# Nanobody edits against a post-transcriptional regulator

Target, a post-transcriptional regulator: MIEKHVEDWKPLIHRVIESKAAEFRLLGYGDVTTEAVWNCLLKKVWRKEKVMKLHQVVEDVFHLSGHHYMSYITMETYQSDDLMASIAAVTNME

Starting nanobody, numbered sequentially: QLQLVESGGGLVQPGGSLRLSCAASGFTFSSRLMAWVRQPHGKGLEYIASIDSGDGRIYYSDSVKGRFTISRDNAKNTLYLQMNSLKPEDTAMYYCAKSQWSGDRPLLYKGQGTQVTVSS

Predicted complex (target, then binder):
């Protein structure tokens, strides 16, 4: 079986990614997009190894949990807040 | 107007317990997944627990699993966190949160927080 970088598999599985995003929207996570799901996989599931077989990628998308997603958006929120604090410190805005 | 107000924090000794509450308003509480996140002083935010709007499915981070219990009362628009077997590393500002979209990235809306300090 062929291994490819996950970005090379992405166009073939767009509908699978969209199905996961729709699942998260139904569970009450708000306006979850395919890009949010994909970035969550890249940052929380495929942190080190990103070359794999197609069925492994599909399984990881299918098994992506709300826990992974909530952890991802918690990290994104911290980075956003940290940036705003840095801007305020430079501008001396109190 | 959307508001999340956390309460129930305080100073407690290691091994102790606290119960946090979060009063929600300005949105349909019963339709949203709700979460607790925490921030130790000088560190990033840590996701610790969430509870689904539908069947009440619950998730915990490994750091709190078995010690903390999340629950909700949709009739009172209130989220709870029962914290048992508290450790010094649980010292943090605790926030009630829900997911939110801010343009091109998913983020959390969180309240002002309640301080939990675990010290002997």

Every structure and outcome here is a model's prediction, not an experimental result.

## W to Q at position 101

Problem: Is the variant with W to Q at position 101 predicted to bind better than its parent, the starting nanobody?

Solution: No, it is predicted far worse. Binder W101 rests against target T33, while the glutamine variant cannot be placed confidently. The broad ring probably supplies packing that glutamine cannot.

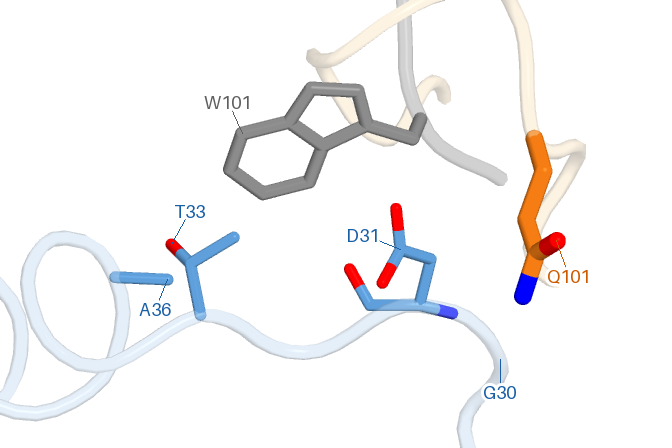
W (gray) to Q (orange) at position 101, overlaid on the parent's pose near target D31 and T33 (blue). The close-ups each come from a single predicted structure, whose polar contacts are dashed; the text goes by what most predictions agree on, which may be fewer bonds.

## R to K at position 32

Problem: Does R to K at position 32 hurt binding?

Solution: No, predicted binding is essentially unchanged, so the parent stays. Arginine hydrogen-bonds to the backbone of target G28, which lysine only grazes, and binder P106 gains contact with target Y69. That hydrogen bond seems dispensable.

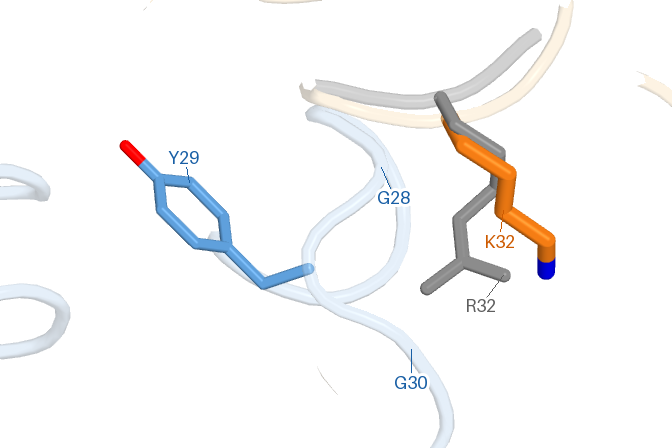
R to K at position 32, beside target G28 and Y29.

## A to Y at position 35

Problem: In what direction, if any, does A to Y at position 35 move binding?

Solution: Sharply downward, in the prediction. Alanine just brushes target M70, and tyrosine yields no reliable pose. There may be too little room for a ring.

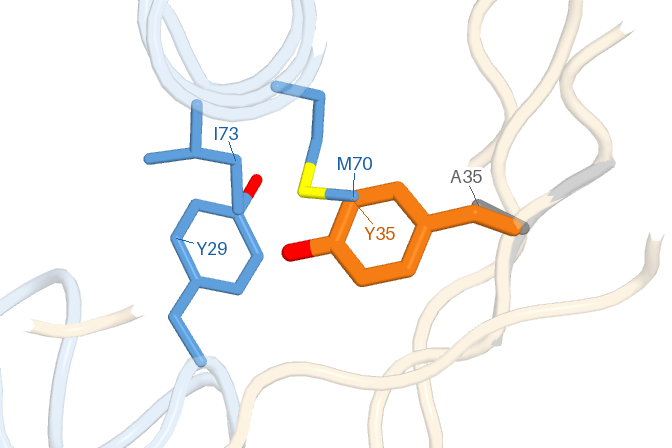
A to Y at position 35, overlaid on the parent's pose near target M70.

## D to I at position 52

Problem: Should we expect D to I at position 52 to weaken binding?

Solution: Yes, much weaker binding is expected. Aspartate makes only marginal contact with target L27, and the variant's placement is uncertain, so the contacts leave this loss unexplained.

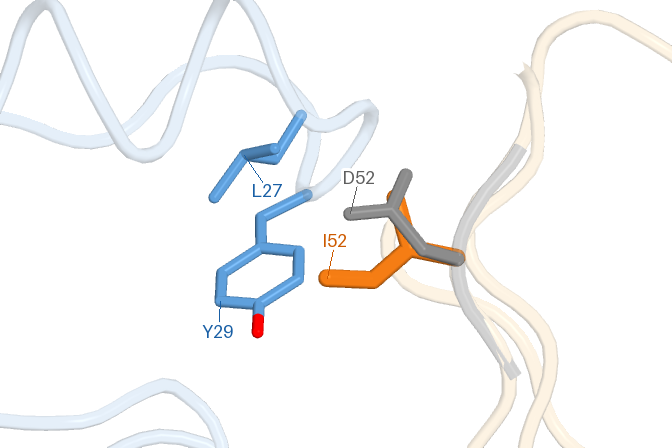
D to I at position 52, overlaid on the parent's pose near target L27 and Y29.

## L to K at position 107

Problem: Does L to K at position 107 improve or spoil binding?

Solution: It is predicted to spoil it. Leucine lies against the helical target residues E76, T77 and S80, while lysine gives no dependable pose. Nonpolar packing may matter more here than a positive charge near E76.

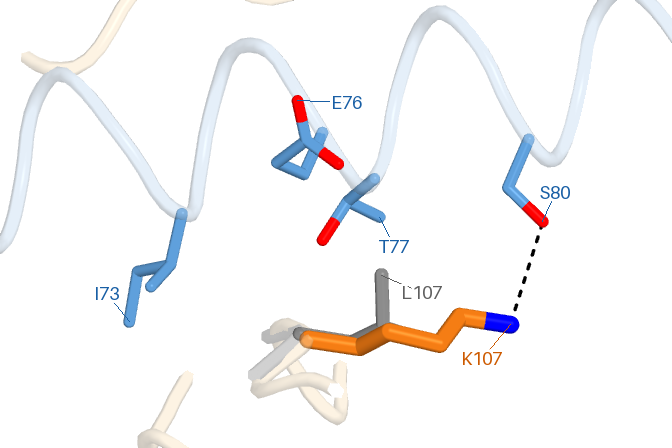
L to K at position 107, with target E76, T77 and S80.

## S to F at position 99

Problem: Does the variant with S to F at position 99 bind more tightly than the parent?

Solution: No, predicted binding is weaker. Serine hydrogen-bonds to the backbone of target Y29, in a loop. The variant has no trustworthy pose, plausibly because phenylalanine removes the hydroxyl and adds bulk.

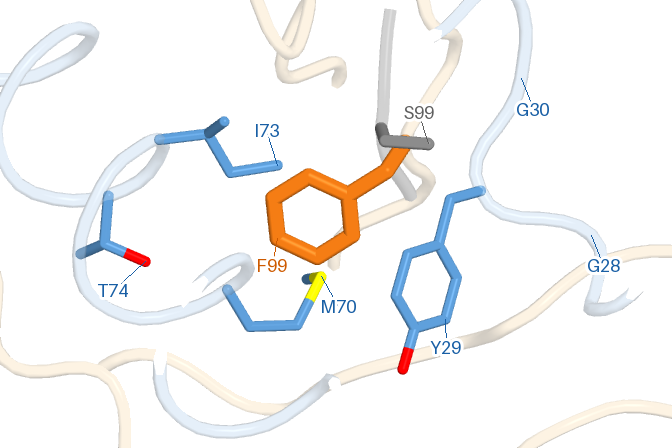
S to F at position 99, overlaid on the parent's pose near target Y29 and M70.

## Y to L at position 59

Problem: Is Y to L at position 59 predicted to make a better binder?

Solution: No, a far worse one is predicted. Tyrosine leans on target H67, and with leucine the binding arrangement is unclear. A flat ring may suit histidine better than a branched chain does.

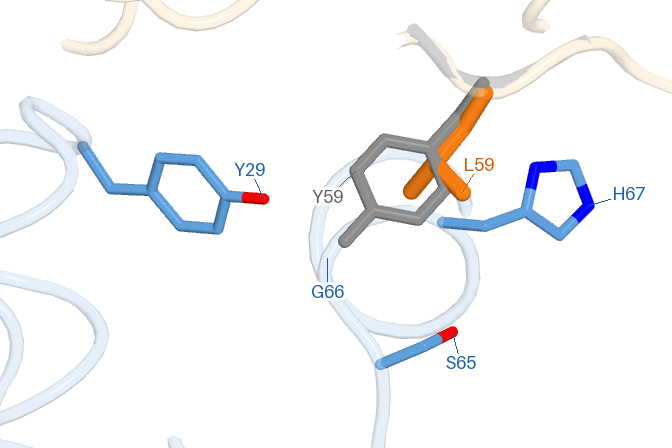
Y to L at position 59, overlaid on the parent's pose near target H67.

## L to T at position 33

Problem: Does L to T at position 33 hurt binding?

Solution: No, it helps predicted binding, and this variant becomes the parent. Threonine keeps leucine's backbone hydrogen bond with target G28 and its packing against Y29. It gives up target M70, but packs against G28 and hydrogen-bonds to the L27 backbone. A small polar side chain seems to suit this accessible backbone.

Nearby, binder D52 settles against target Y29, and binder S53 gains a backbone-to-backbone hydrogen bond with target L27.

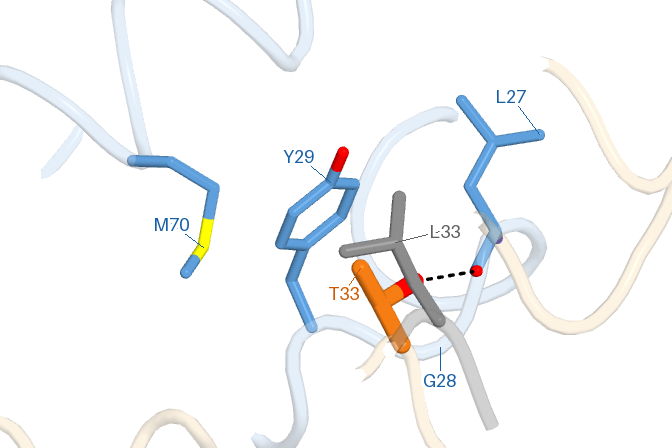
L to T at position 33, with target L27, G28, Y29 and M70.

## R to T at position 105

Problem: Which way, if any, does R to T at position 105 move binding?

Solution: Predicted binding falls steeply. Arginine only skims target E76 and S80 in this parent, though it forms a salt bridge with E76 in the starting design. Threonine gives no convincing pose, perhaps because that charge attraction is gone.

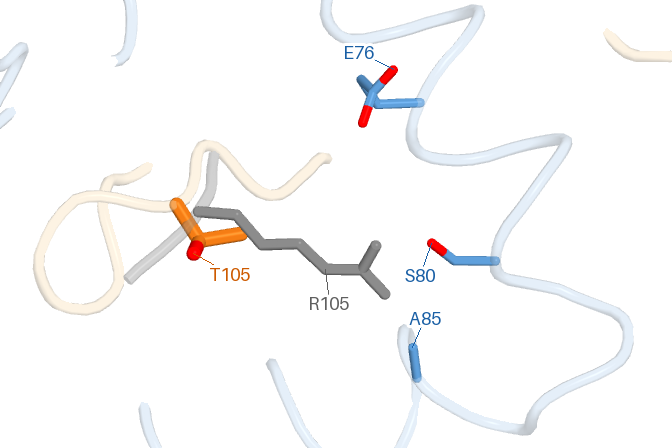
R to T at position 105, overlaid on the parent's pose near target E76 and S80.

## R to N at position 32

Problem: Should we expect weaker binding from R to N at position 32?

Solution: No, better binding is expected, and this variant becomes the parent. Asparagine drops arginine's hydrogen bond to target G28 and scarcely reaches it. Elsewhere, binder L45 gains packing against target T74, and binder Y59 against target G66. The benefit may be indirect, since asparagine's own contacts do not explain it.

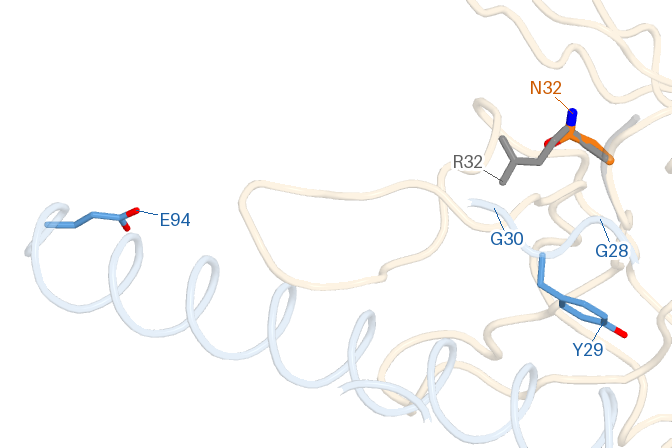
R to N at position 32, beside target G28 and Y29.

## D to M at position 52

Problem: Does D to M at position 52 improve or spoil binding?

Solution: It spoils predicted binding badly. Aspartate now sits against target Y29, and methionine leaves the pose unresolved. As with isoleucine, a hydrophobic side chain seems a poor substitute for a short, charged one.

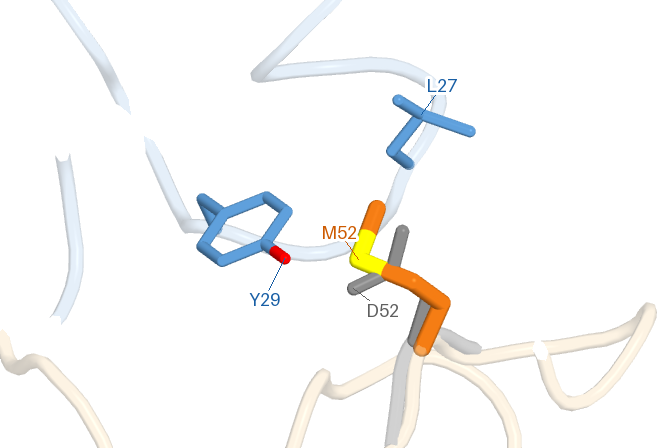
D to M at position 52, overlaid on the parent's pose near target Y29.

## A to I at position 35

Problem: Does A to I at position 35 tighten binding?

Solution: No, predicted binding is weaker. Isoleucine presses on target M70, which alanine hardly reaches, but binder Y47 loses a hydrogen bond to target H67 and binder Y59 loses target G66. Together with the tyrosine variant, this suggests that bulk here disturbs the fit.

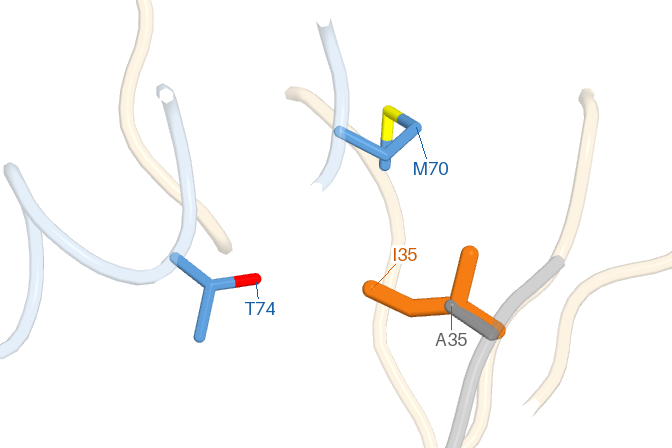
A to I at position 35, with target M70 and T74.

## L to Y at position 108

Problem: Is the variant with L to Y at position 108 predicted to be the better binder?

Solution: No, it is predicted far worse. Leucine packs against target I73, T74 and T77, and its backbone hydrogen-bonds to T77. Tyrosine keeps all this, adding packing against target M70 and hydrogen bonds to T74 and the M70 backbone. Binder P106 also gains target Y69.

However, binder Y47 loses its bond to target H67, and binder Y59 leaves target G66. The larger ring may gain local contacts at the expense of the wider fit.

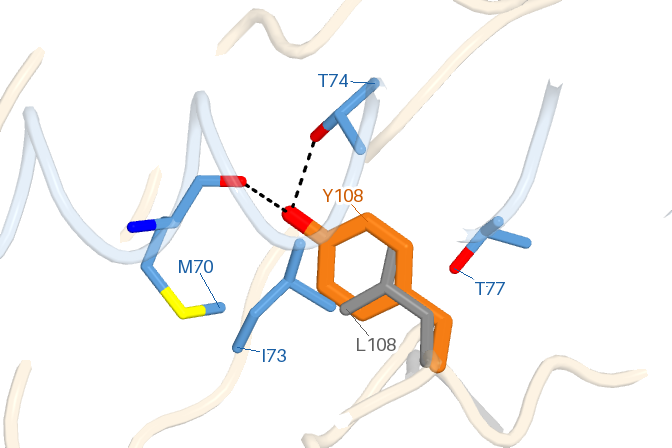
L to Y at position 108, with target M70, I73, T74 and T77.

## D to W at position 52

Problem: Does D to W at position 52 hurt binding?

Solution: Yes, predicted binding suffers greatly. Aspartate fits against target Y29, whereas the tryptophan variant cannot be positioned reliably. Added bulk, lost charge or both could be responsible.

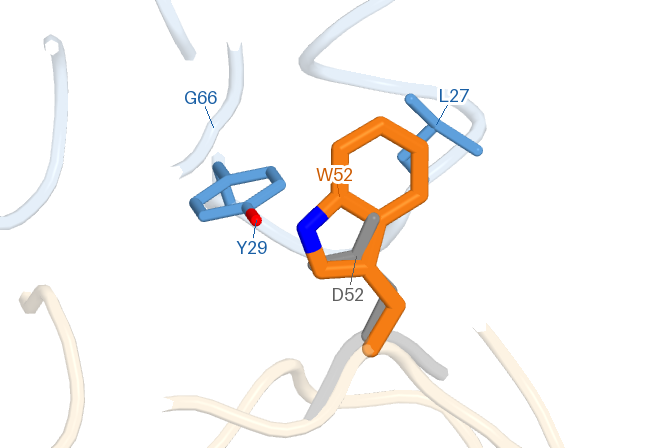
D to W at position 52, overlaid on the parent's pose near target Y29.

## D to L at position 55

Problem: In what direction, if any, does D to L at position 55 move binding?

Solution: Far downward, the model predicts. Aspartate only brushes target L27, and leucine produces no clear pose. So faint a contact does not explain the drop.

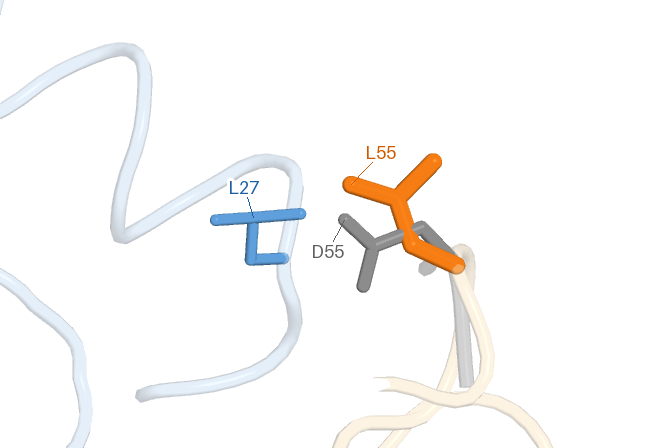
D to L at position 55, overlaid on the parent's pose near target L27.

## W to K at position 101

Problem: Should we expect W to K at position 101 to weaken binding?

Solution: Yes, much weaker binding is expected. Tryptophan covers target loop residues D31 and T33, and the lysine variant's placement is uncertain. Like glutamine, lysine apparently cannot replace the ring, even with a charge opposite to D31's.

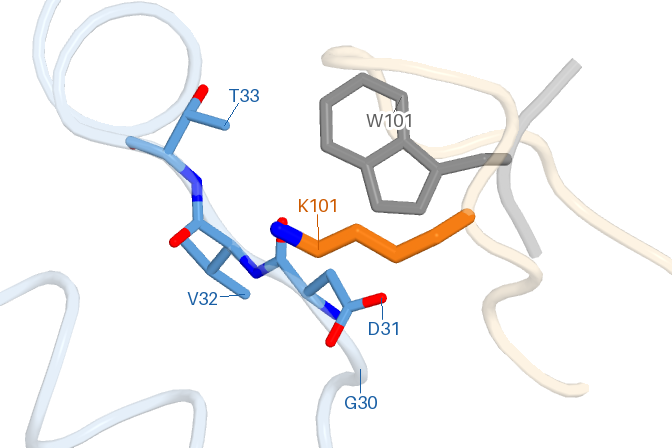
W to K at position 101, overlaid on the parent's pose near target D31 and T33.

## T to L at position 33

Problem: Does T to L at position 33 improve or spoil binding?

Solution: It spoils predicted binding severely. Leucine regains target M70 but loses the hydrogen bond to the L27 backbone. Binder P106 gains target A36, yet binder Y47 loses its bond to target H67, and binder D52 and Y59 lose target Y29 and G66, respectively. This reversal supports a role for threonine's hydroxyl.

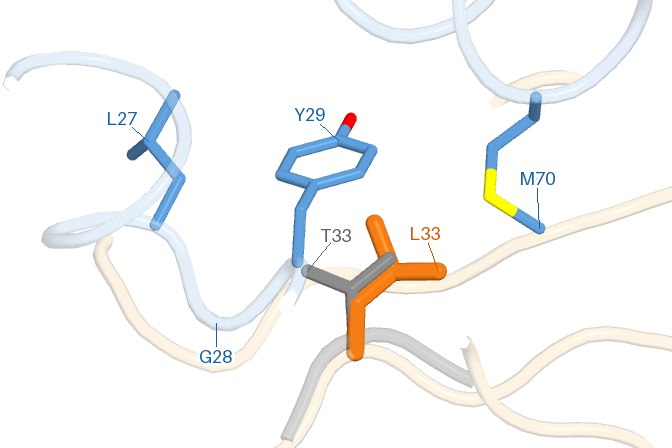
T to L at position 33, with target L27, G28, Y29 and M70.

## L to V at position 108

Problem: Does the variant with L to V at position 108 bind more tightly than the parent?

Solution: No, predicted binding is far weaker. The pose shifts, and valine meets target Y78 and I87 instead of I73, T74 and T77. Binder Y47 loses its bond to target H67, while binder D52 and Y59 part from target Y29 and G66. With valine seemingly too short and tyrosine too large, leucine looks well sized.

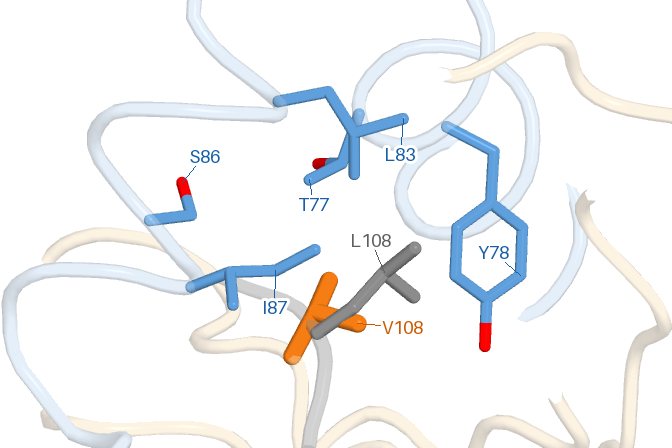
L to V at position 108, with the parent overlaid on the new pose near target Y78 and I87.

## What this target wants

The best design carries L to T at position 33 and R to N at position 32, and is predicted to bind far better than the start.

Final nanobody: QLQLVESGGGLVQPGGSLRLSCAASGFTFSSNTMAWVRQPHGKGLEYIASIDSGDGRIYYSDSVKGRFTISRDNAKNTLYLQMNSLKPEDTAMYYCAKSQWSGDRPLLYKGQGTQVTVSS

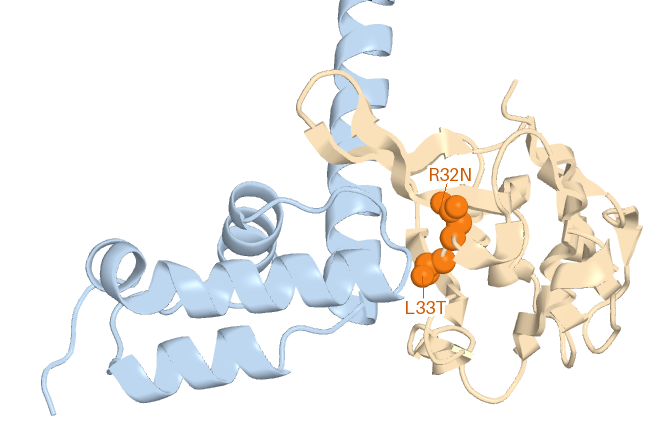
The final complex, with the target pale blue, the binder pale orange and the changed side chains as orange spheres.

Along the target's L27 to Y29 backbone, the predictions favor small hydrogen-bonding partners: binder T33, S53, G54 and S99. They favor rings on either side, with binder W101 against target D31 and T33, and binder Y47 and Y59 around target H67.

On the target's helical surface from I73 to Y78, the favored design uses nonpolar packing from binder L45, P106, L107 and L108. Binder R105 and K110 add salt bridges to target E76 and D81, although position 110 is untested.

The predictions also favor asparagine at binder position 32, alanine at 35 and aspartate at 52 and 55. They argue against bulk at 35 or 99, hydrophobic replacements for those aspartates, and resizing L108, even when that adds contacts.